Client: The target is a thioredoxin-dependent peroxiredoxin from Verrucomicrobiota.

Target sequence: MPTKVKSLALLSVLVFGAMTSSKAVPNDPRNVNPVEVGSTLPVVNLTNESGKPVSLREALGGGKAVIIFYRGSWCPYCTKHLSAVGQHEDKILNQGYKIIALSPDKPAVIEDYAKEADLNYELYSDSEMAAATAFGLTFKLDEATLAKLDSYDIDIEAASGKKHHLLPVPAVFISDEEGRITFRYYNPDYKKRLSPEELLGAIE

Starting nanobody, numbered sequentially along the chain: QVQLVESGGGLVQPGRSLRLSCAASGYTVRVNMSAWYRQAPGKQRELVASILISSLIKYADSVKGRFTISRDNGKNTVYLQMNSLKPEDTAVYYCNVGGGEYWGQGTQVTVSS

Here is the predicted structure of the unmutated complex.
Amino acid sequence: MPTKVKSLALLSVLVFGAMTSSKAVPNDPRNVNPVEVGSTLPVVNLTNESGKPVSLREALGGGKAVIIFYRGSWCPYCTKHLSAVGQHEDKILNQGYKIIALSPDKPAVIEDYAKEADLNYELYSDSEMAAATAFGLTFKLDEATLAKLDSYDIDIEAASGKKHHLLPVPAVFISDEEGRITFRYYNPDYKKRLSPEELLGAIE
Amino acid sequence: QVQLVESGGGLVQPGRSLRLSCAASGYTVRVNMSAWYRQAPGKQRELVASILISSLIKYADSVKGRFTISRDNGKNTVYLQMNSLKPEDTAVYYCNVGGGEYWGQGTQVTVSS
């Protein structure tokens, strides 16, 4: 009766293959594996600007949402993108969507950044990278990139309050009222961003 | 055209204070790295202080507790308050905005008895 033994061996291989898919943080942004459209939003905690934990579900207010991952306040491409989204905020809210933005920046940094960049939608801190990792966006910076940031006086450790040297690949997710992801955009090239026009088109 | 107008340098005795100002025109980005550098004769230019936002300010070790960088976005001006000046603070001070893109002409600070 050799047929049942072969079927059991195939199931074991599939189980082991599934177990190896999620452990390592890549050190190349091209190797991230973001959550797919159709998935339910991960269960994670964020930190608000007062330093208090807030679940992702609470941050979204139980409704439709636009969720933006960005590298930090020190990134000019991020500031340009967040400001451009902010210029279209009324249209997004009128379609019933809440906007939040997440980065590794620590709570005090996101508080000052929102005020000084004149952003009206809510920013949350993901200093521990829990949300970025759950979304499959986290990568580790190499030494050459760290040296380049230092040459521009960019101190990512001061910004995050952490020494991990992790960033998210910039991304935009759209979720429905049930917490199902209906749209995603990400690009390992941190200079490329979803335009406000493309975002508006995705929220129908 | 971007223009930077520096002021506030001069000759002072040790222990006194000066306030440097760098007023920018043609450049109005709200969140951008701004900095003061200095260069003493025969030395390399060094960072004195930088500010991205209020919670991201950096100082050289030699000036911590004595110097304060600040920015007034309404006046588009970066300041360096220099207290308890020492002879080793003698240098030409340069402001920089736009993450290194735009530099002032420099203003001389001389601290001597």

Consultant: Every structure and outcome here is a computational prediction, and none is an experimental measurement.

Client: What does I53V do in the nanobody's CDR2?

Consultant: It is predicted to diminish binding sharply. I53 rests against V109, D112, Y113 and E116 on a target helix, whereas the valine variant has no reliable bound structure. Valine is one carbon shorter, so it may underfill that space in this version of the loop. The starting sequence remains the working design.

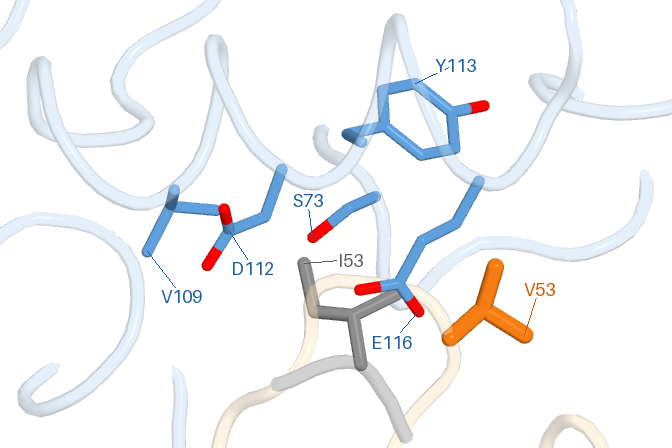
I53V overlaid on the earlier pose near target V109, D112, Y113 and E116, with the old side chain gray, the new one orange and target residues blue. The close-ups each come from a single predicted structure, whose polar contacts are dashed; only those that persist from model to model count as bonds in the text.

Client: What about I53T, S54D and L56I together?

Consultant: Predicted affinity decreases steeply, with no dependable pose, so we keep none of them. In the working design, S54 hydrogen-bonds to target E116, and L56 lies against target V109, A158 and A159. Aspartate could repel E116, threonine makes position 53 more polar, and isoleucine branches differently from leucine, but their effects cannot be separated.

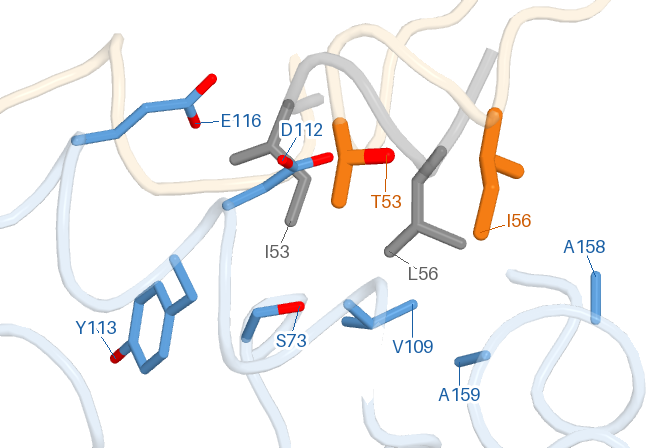
I53T and L56I beside target V109, D112, Y113, E116, A158 and A159.

Client: How does G100K in CDR3 fare?

Consultant: This mutation is expected to enhance affinity. The glycine makes no lasting contact, while lysine sits against target S151 and hydrogen-bonds to its backbone. A long, positively charged side chain plausibly suits this spot, with the target's acidic D153 nearby. K100 enters the working design.

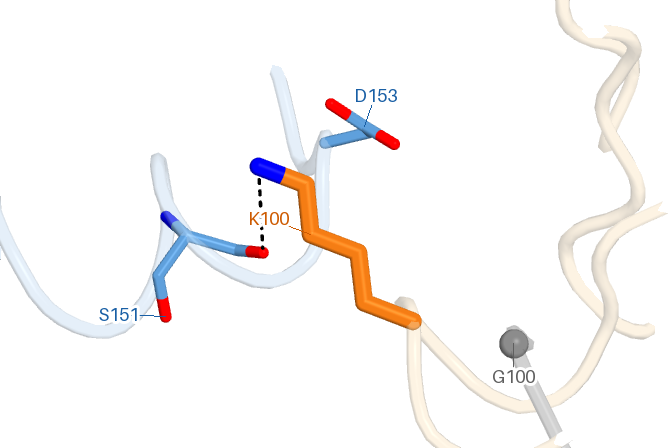
G100K with target S151 and D153.

Client: And M33P in CDR1?

Consultant: Predicted affinity decreases. Methionine grazes target Y152, D153 and I154, and proline brushes only Y152. Those contacts are faint to begin with, so they explain little, and proline's backbone constraint may also matter. M33 stays.

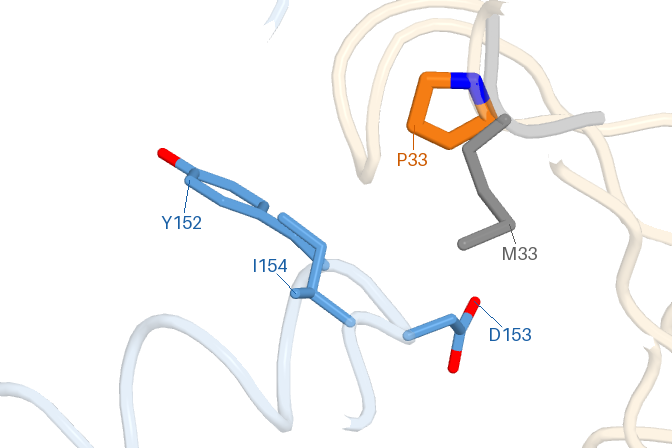
M33P near target Y152, D153 and I154.

Client: What happens with G98F in CDR3?

Consultant: It is expected to reduce affinity greatly. Neither residue holds a contact with the target, yet the nanobody's V31 loses its packing against target Y113, and K100 loses its packing against target S151. The effect looks indirect: a bulky ring in place of flexible glycine may distort the loops. We retain G98.

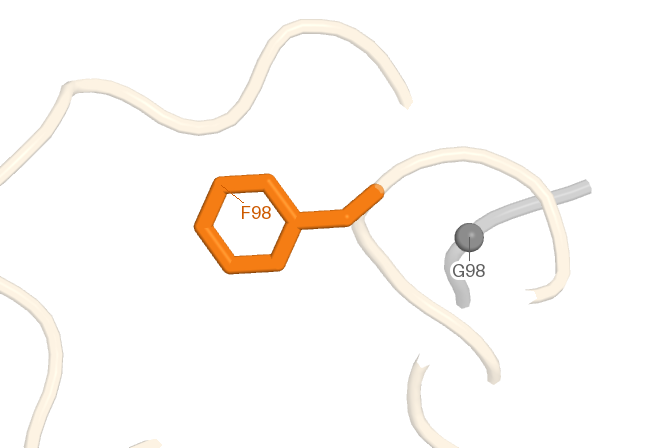
G98F, with no target residue close enough to be drawn.

Client: Where does L56Y in CDR2 take us?

Consultant: To a large decrease in predicted affinity. Leucine covers the nonpolar patch formed by target V109, A158 and A159, but no convincing complex emerges with tyrosine. Its rigid ring and polar tip may fit poorly among those small side chains. The working design keeps L56.

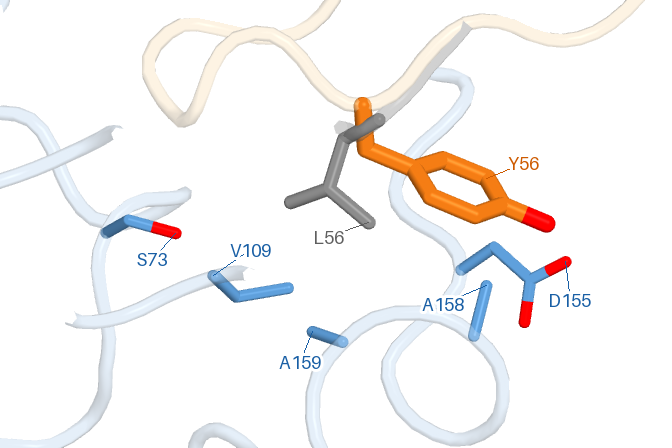
L56Y overlaid on the earlier pose near target V109, D155, A158 and A159.

Client: Suppose we combine R30L and V31R in CDR1 with G99H in CDR3?

Consultant: The set is predicted to diminish binding severely and is dropped. Beforehand, R30 hydrogen-bonds to the backbone of target E116, V31 nestles against target Y113, E116 and A117, and G99 skims target Y152. The variant's placement is uncertain. Leucine cannot donate a side-chain hydrogen bond, and arginine may crowd the valine's site, but no single cause stands out.

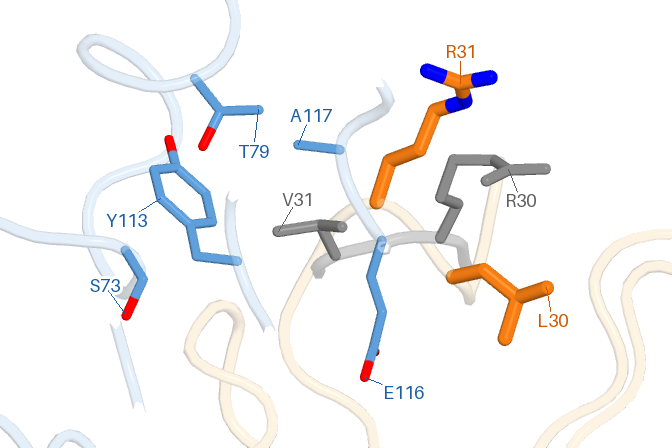
V31R and R30L overlaid on the earlier pose near target T79, Y113, E116 and A117.

Client: How about R30W, L56I and G99N?

Consultant: Predicted affinity decreases substantially, again without a trustworthy pose. The mutations replace the arginine bonded to target E116, the leucine on the nonpolar patch and the glycine beside target Y152. Both R30 replacements and both uses of L56I so far come with other mutations, so their individual costs are unknown. The working design is unchanged.

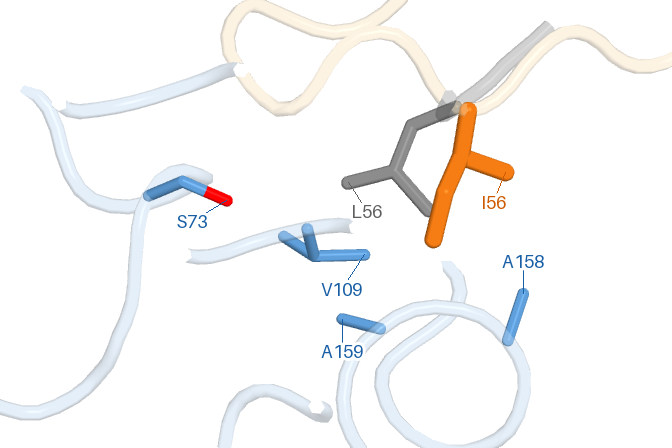
L56I overlaid on the earlier pose near target S73, V109, A158 and A159.

Client: What does G99Y do by itself?

Consultant: It is predicted to boost binding. Where glycine only skims target Y152, tyrosine fits against P76, Y152 and I154 and hydrogen-bonds to the backbone of target W74. The nanobody's M33 also settles against target D153. The ring seems to fill an unused hydrophobic site while its hydroxyl finds a polar partner. Y99 joins K100 in the working design.

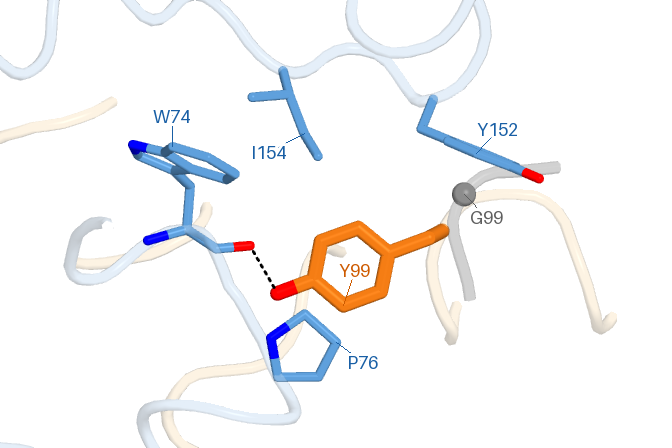
G99Y among target W74, P76, Y152 and I154.

Client: And M33P on this background?

Consultant: Predicted affinity is essentially unchanged. Methionine's contacts with target D153 and I154 disappear, and proline makes no stable replacements. However, Y99 gains packing against target W74, and K100 shifts its packing from target S151 to Y152. That may compensate, which would explain why the same mutation is costly before Y99 arrives. With nothing gained, M33 remains.

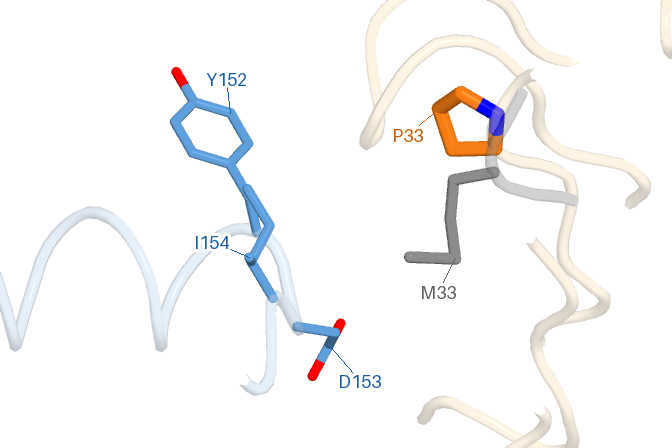
M33P beside target Y152, D153 and I154.

Client: What comes of L52Y and S54R in CDR2, plus K100S?

Consultant: Together they are expected to reduce affinity markedly. Tyrosine preserves leucine's contacts with target S73 and W74 and adds a hydrogen bond to the W74 backbone. But R54 keeps only its backbone hydrogen bond to target E116, S100 gives up lysine's hold on target S151, and M33 leaves target I154. The losses may outweigh the new bond, though this step isolates none of them. All are discarded.

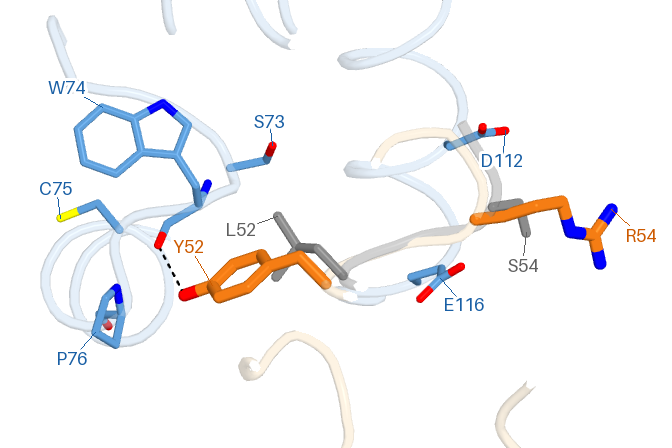
L52Y and S54R near target S73, W74, D112 and E116.

Client: What does I53V do with Y99 and K100 present?

Consultant: Predicted affinity decreases sharply. Of isoleucine's partners on the target helix, valine retains only Y113, and the nanobody shifts. Its S54 picks up target S73 and Y113, and its N73 hydrogen-bonds to target E116, but V31 comes away from Y113, E116 and A117. With these neighbours, isoleucine's extra carbon appears to help seat both CDR1 and CDR2, so I53 stays.

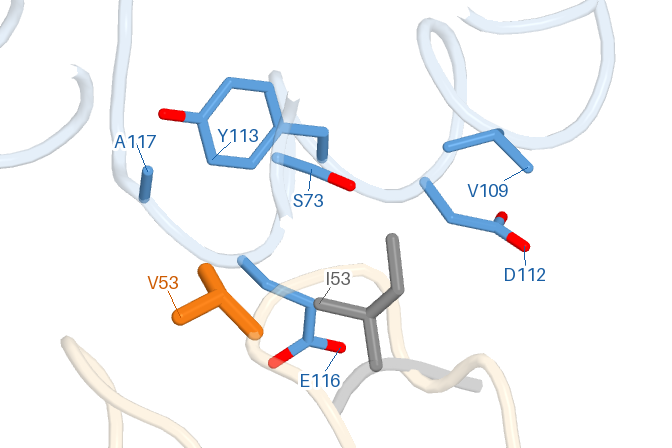
I53V with target V109, D112, Y113, E116 and A117.

Client: And R30G, V31D and I53F as a group?

Consultant: They are predicted to diminish binding heavily, and no credible pose is found. R30 only brushes target E116 by now, while V31 and I53 both lie firmly against that helix. Aspartate brings negative charge near E116, phenylalanine may be too bulky, and glycine may loosen CDR1. Any could contribute, and none is carried forward.

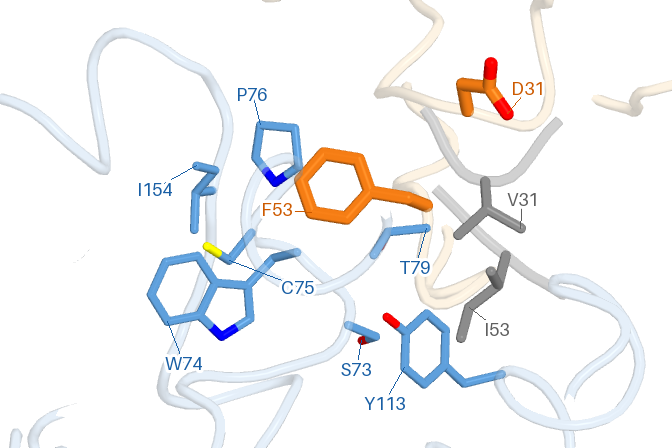
I53F and V31D overlaid on the earlier pose near target S73, W74, P76, T79 and Y113.

Client: What is the effect of S54V?

Consultant: Predicted affinity holds about level. Valine loses serine's side-chain hydrogen bond to target E116, keeps the backbone one and leans against target D112, while the nanobody's S55 loses packing against target V109. The hydroxyl therefore seems dispensable, perhaps because new packing offsets its loss. The working design keeps S54.

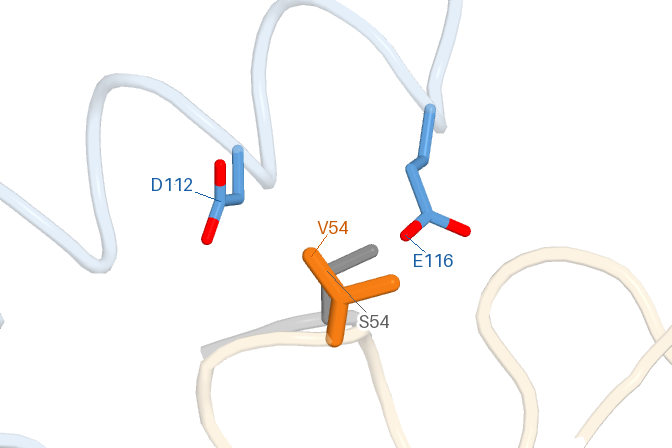
S54V beside target D112 and E116.

Client: What about L52V, I53V and S54K together?

Consultant: This combination is expected to enhance affinity and becomes the working design. V52 keeps target S73 but releases W74, V53 holds D112 and Y113, and K54 trades the hydrogen bonds to E116 for packing against D112. The nanobody's S55 swaps packing against target D112 for A108, while M33 and K100 lose packing against target I154 and S151, respectively.

With so many losses, the contacts do not readily explain the gain. Lysine may complement the acidic helix, and the smaller side chains may let CDR2 settle differently. No mutation can take individual credit, but I53V, so costly alone in the predictions, evidently depends on its neighbours.

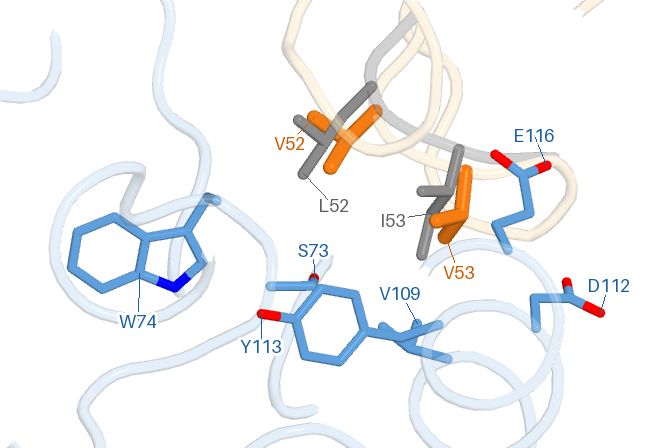
I53V and L52V near target S73, W74, V109, D112, Y113 and E116.

Client: Which design is best overall?

Consultant: The one carrying L52V, I53V, S54K, G99Y and G100K. Its predicted affinity is far above the starting nanobody's, and its interface is modelled with confidence.

Final sequence: QVQLVESGGGLVQPGRSLRLSCAASGYTVRVNMSAWYRQAPGKQRELVASIVVKSLIKYADSVKGRFTISRDNGKNTVYLQMNSLKPEDTAVYYCNVGYKEYWGQGTQVTVSS

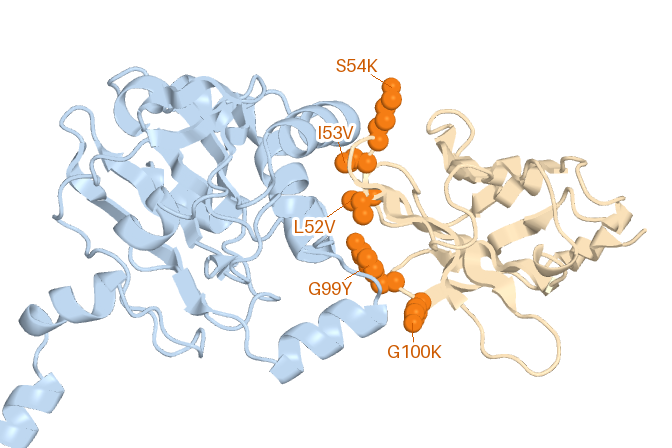
The whole final complex, with the target pale blue, the nanobody pale orange and side chains that differ from the start as orange spheres.

Client: So what does this target want from a binder?

Consultant: The predictions favor compact hydrophobic side chains against the target helix spanning A108 to A117, with polar partners for its acidic residues. The nanobody's V31 and V53 meet target Y113, and L56 covers target V109, A158 and A159. S55 hydrogen-bonds to target D112, with K54 alongside, while R30 and framework R71 engage target E116, the latter through a salt bridge.

In CDR3, they favor tyrosine at 99, filling the site between target P76, Y152 and I154 and bonding to the W74 backbone. Lysine at 100 reaches the target's S151 backbone and forms a salt bridge with D153, which framework Y37 and L47 also contact.

They disfavor phenylalanine at 98, tyrosine at 56 and shortening I53 alone, so positions 52 to 54 are best judged together. Proline at 33 offers no predicted benefit. Acidic residues facing target E116 also look risky, although that evidence comes only from combined mutations.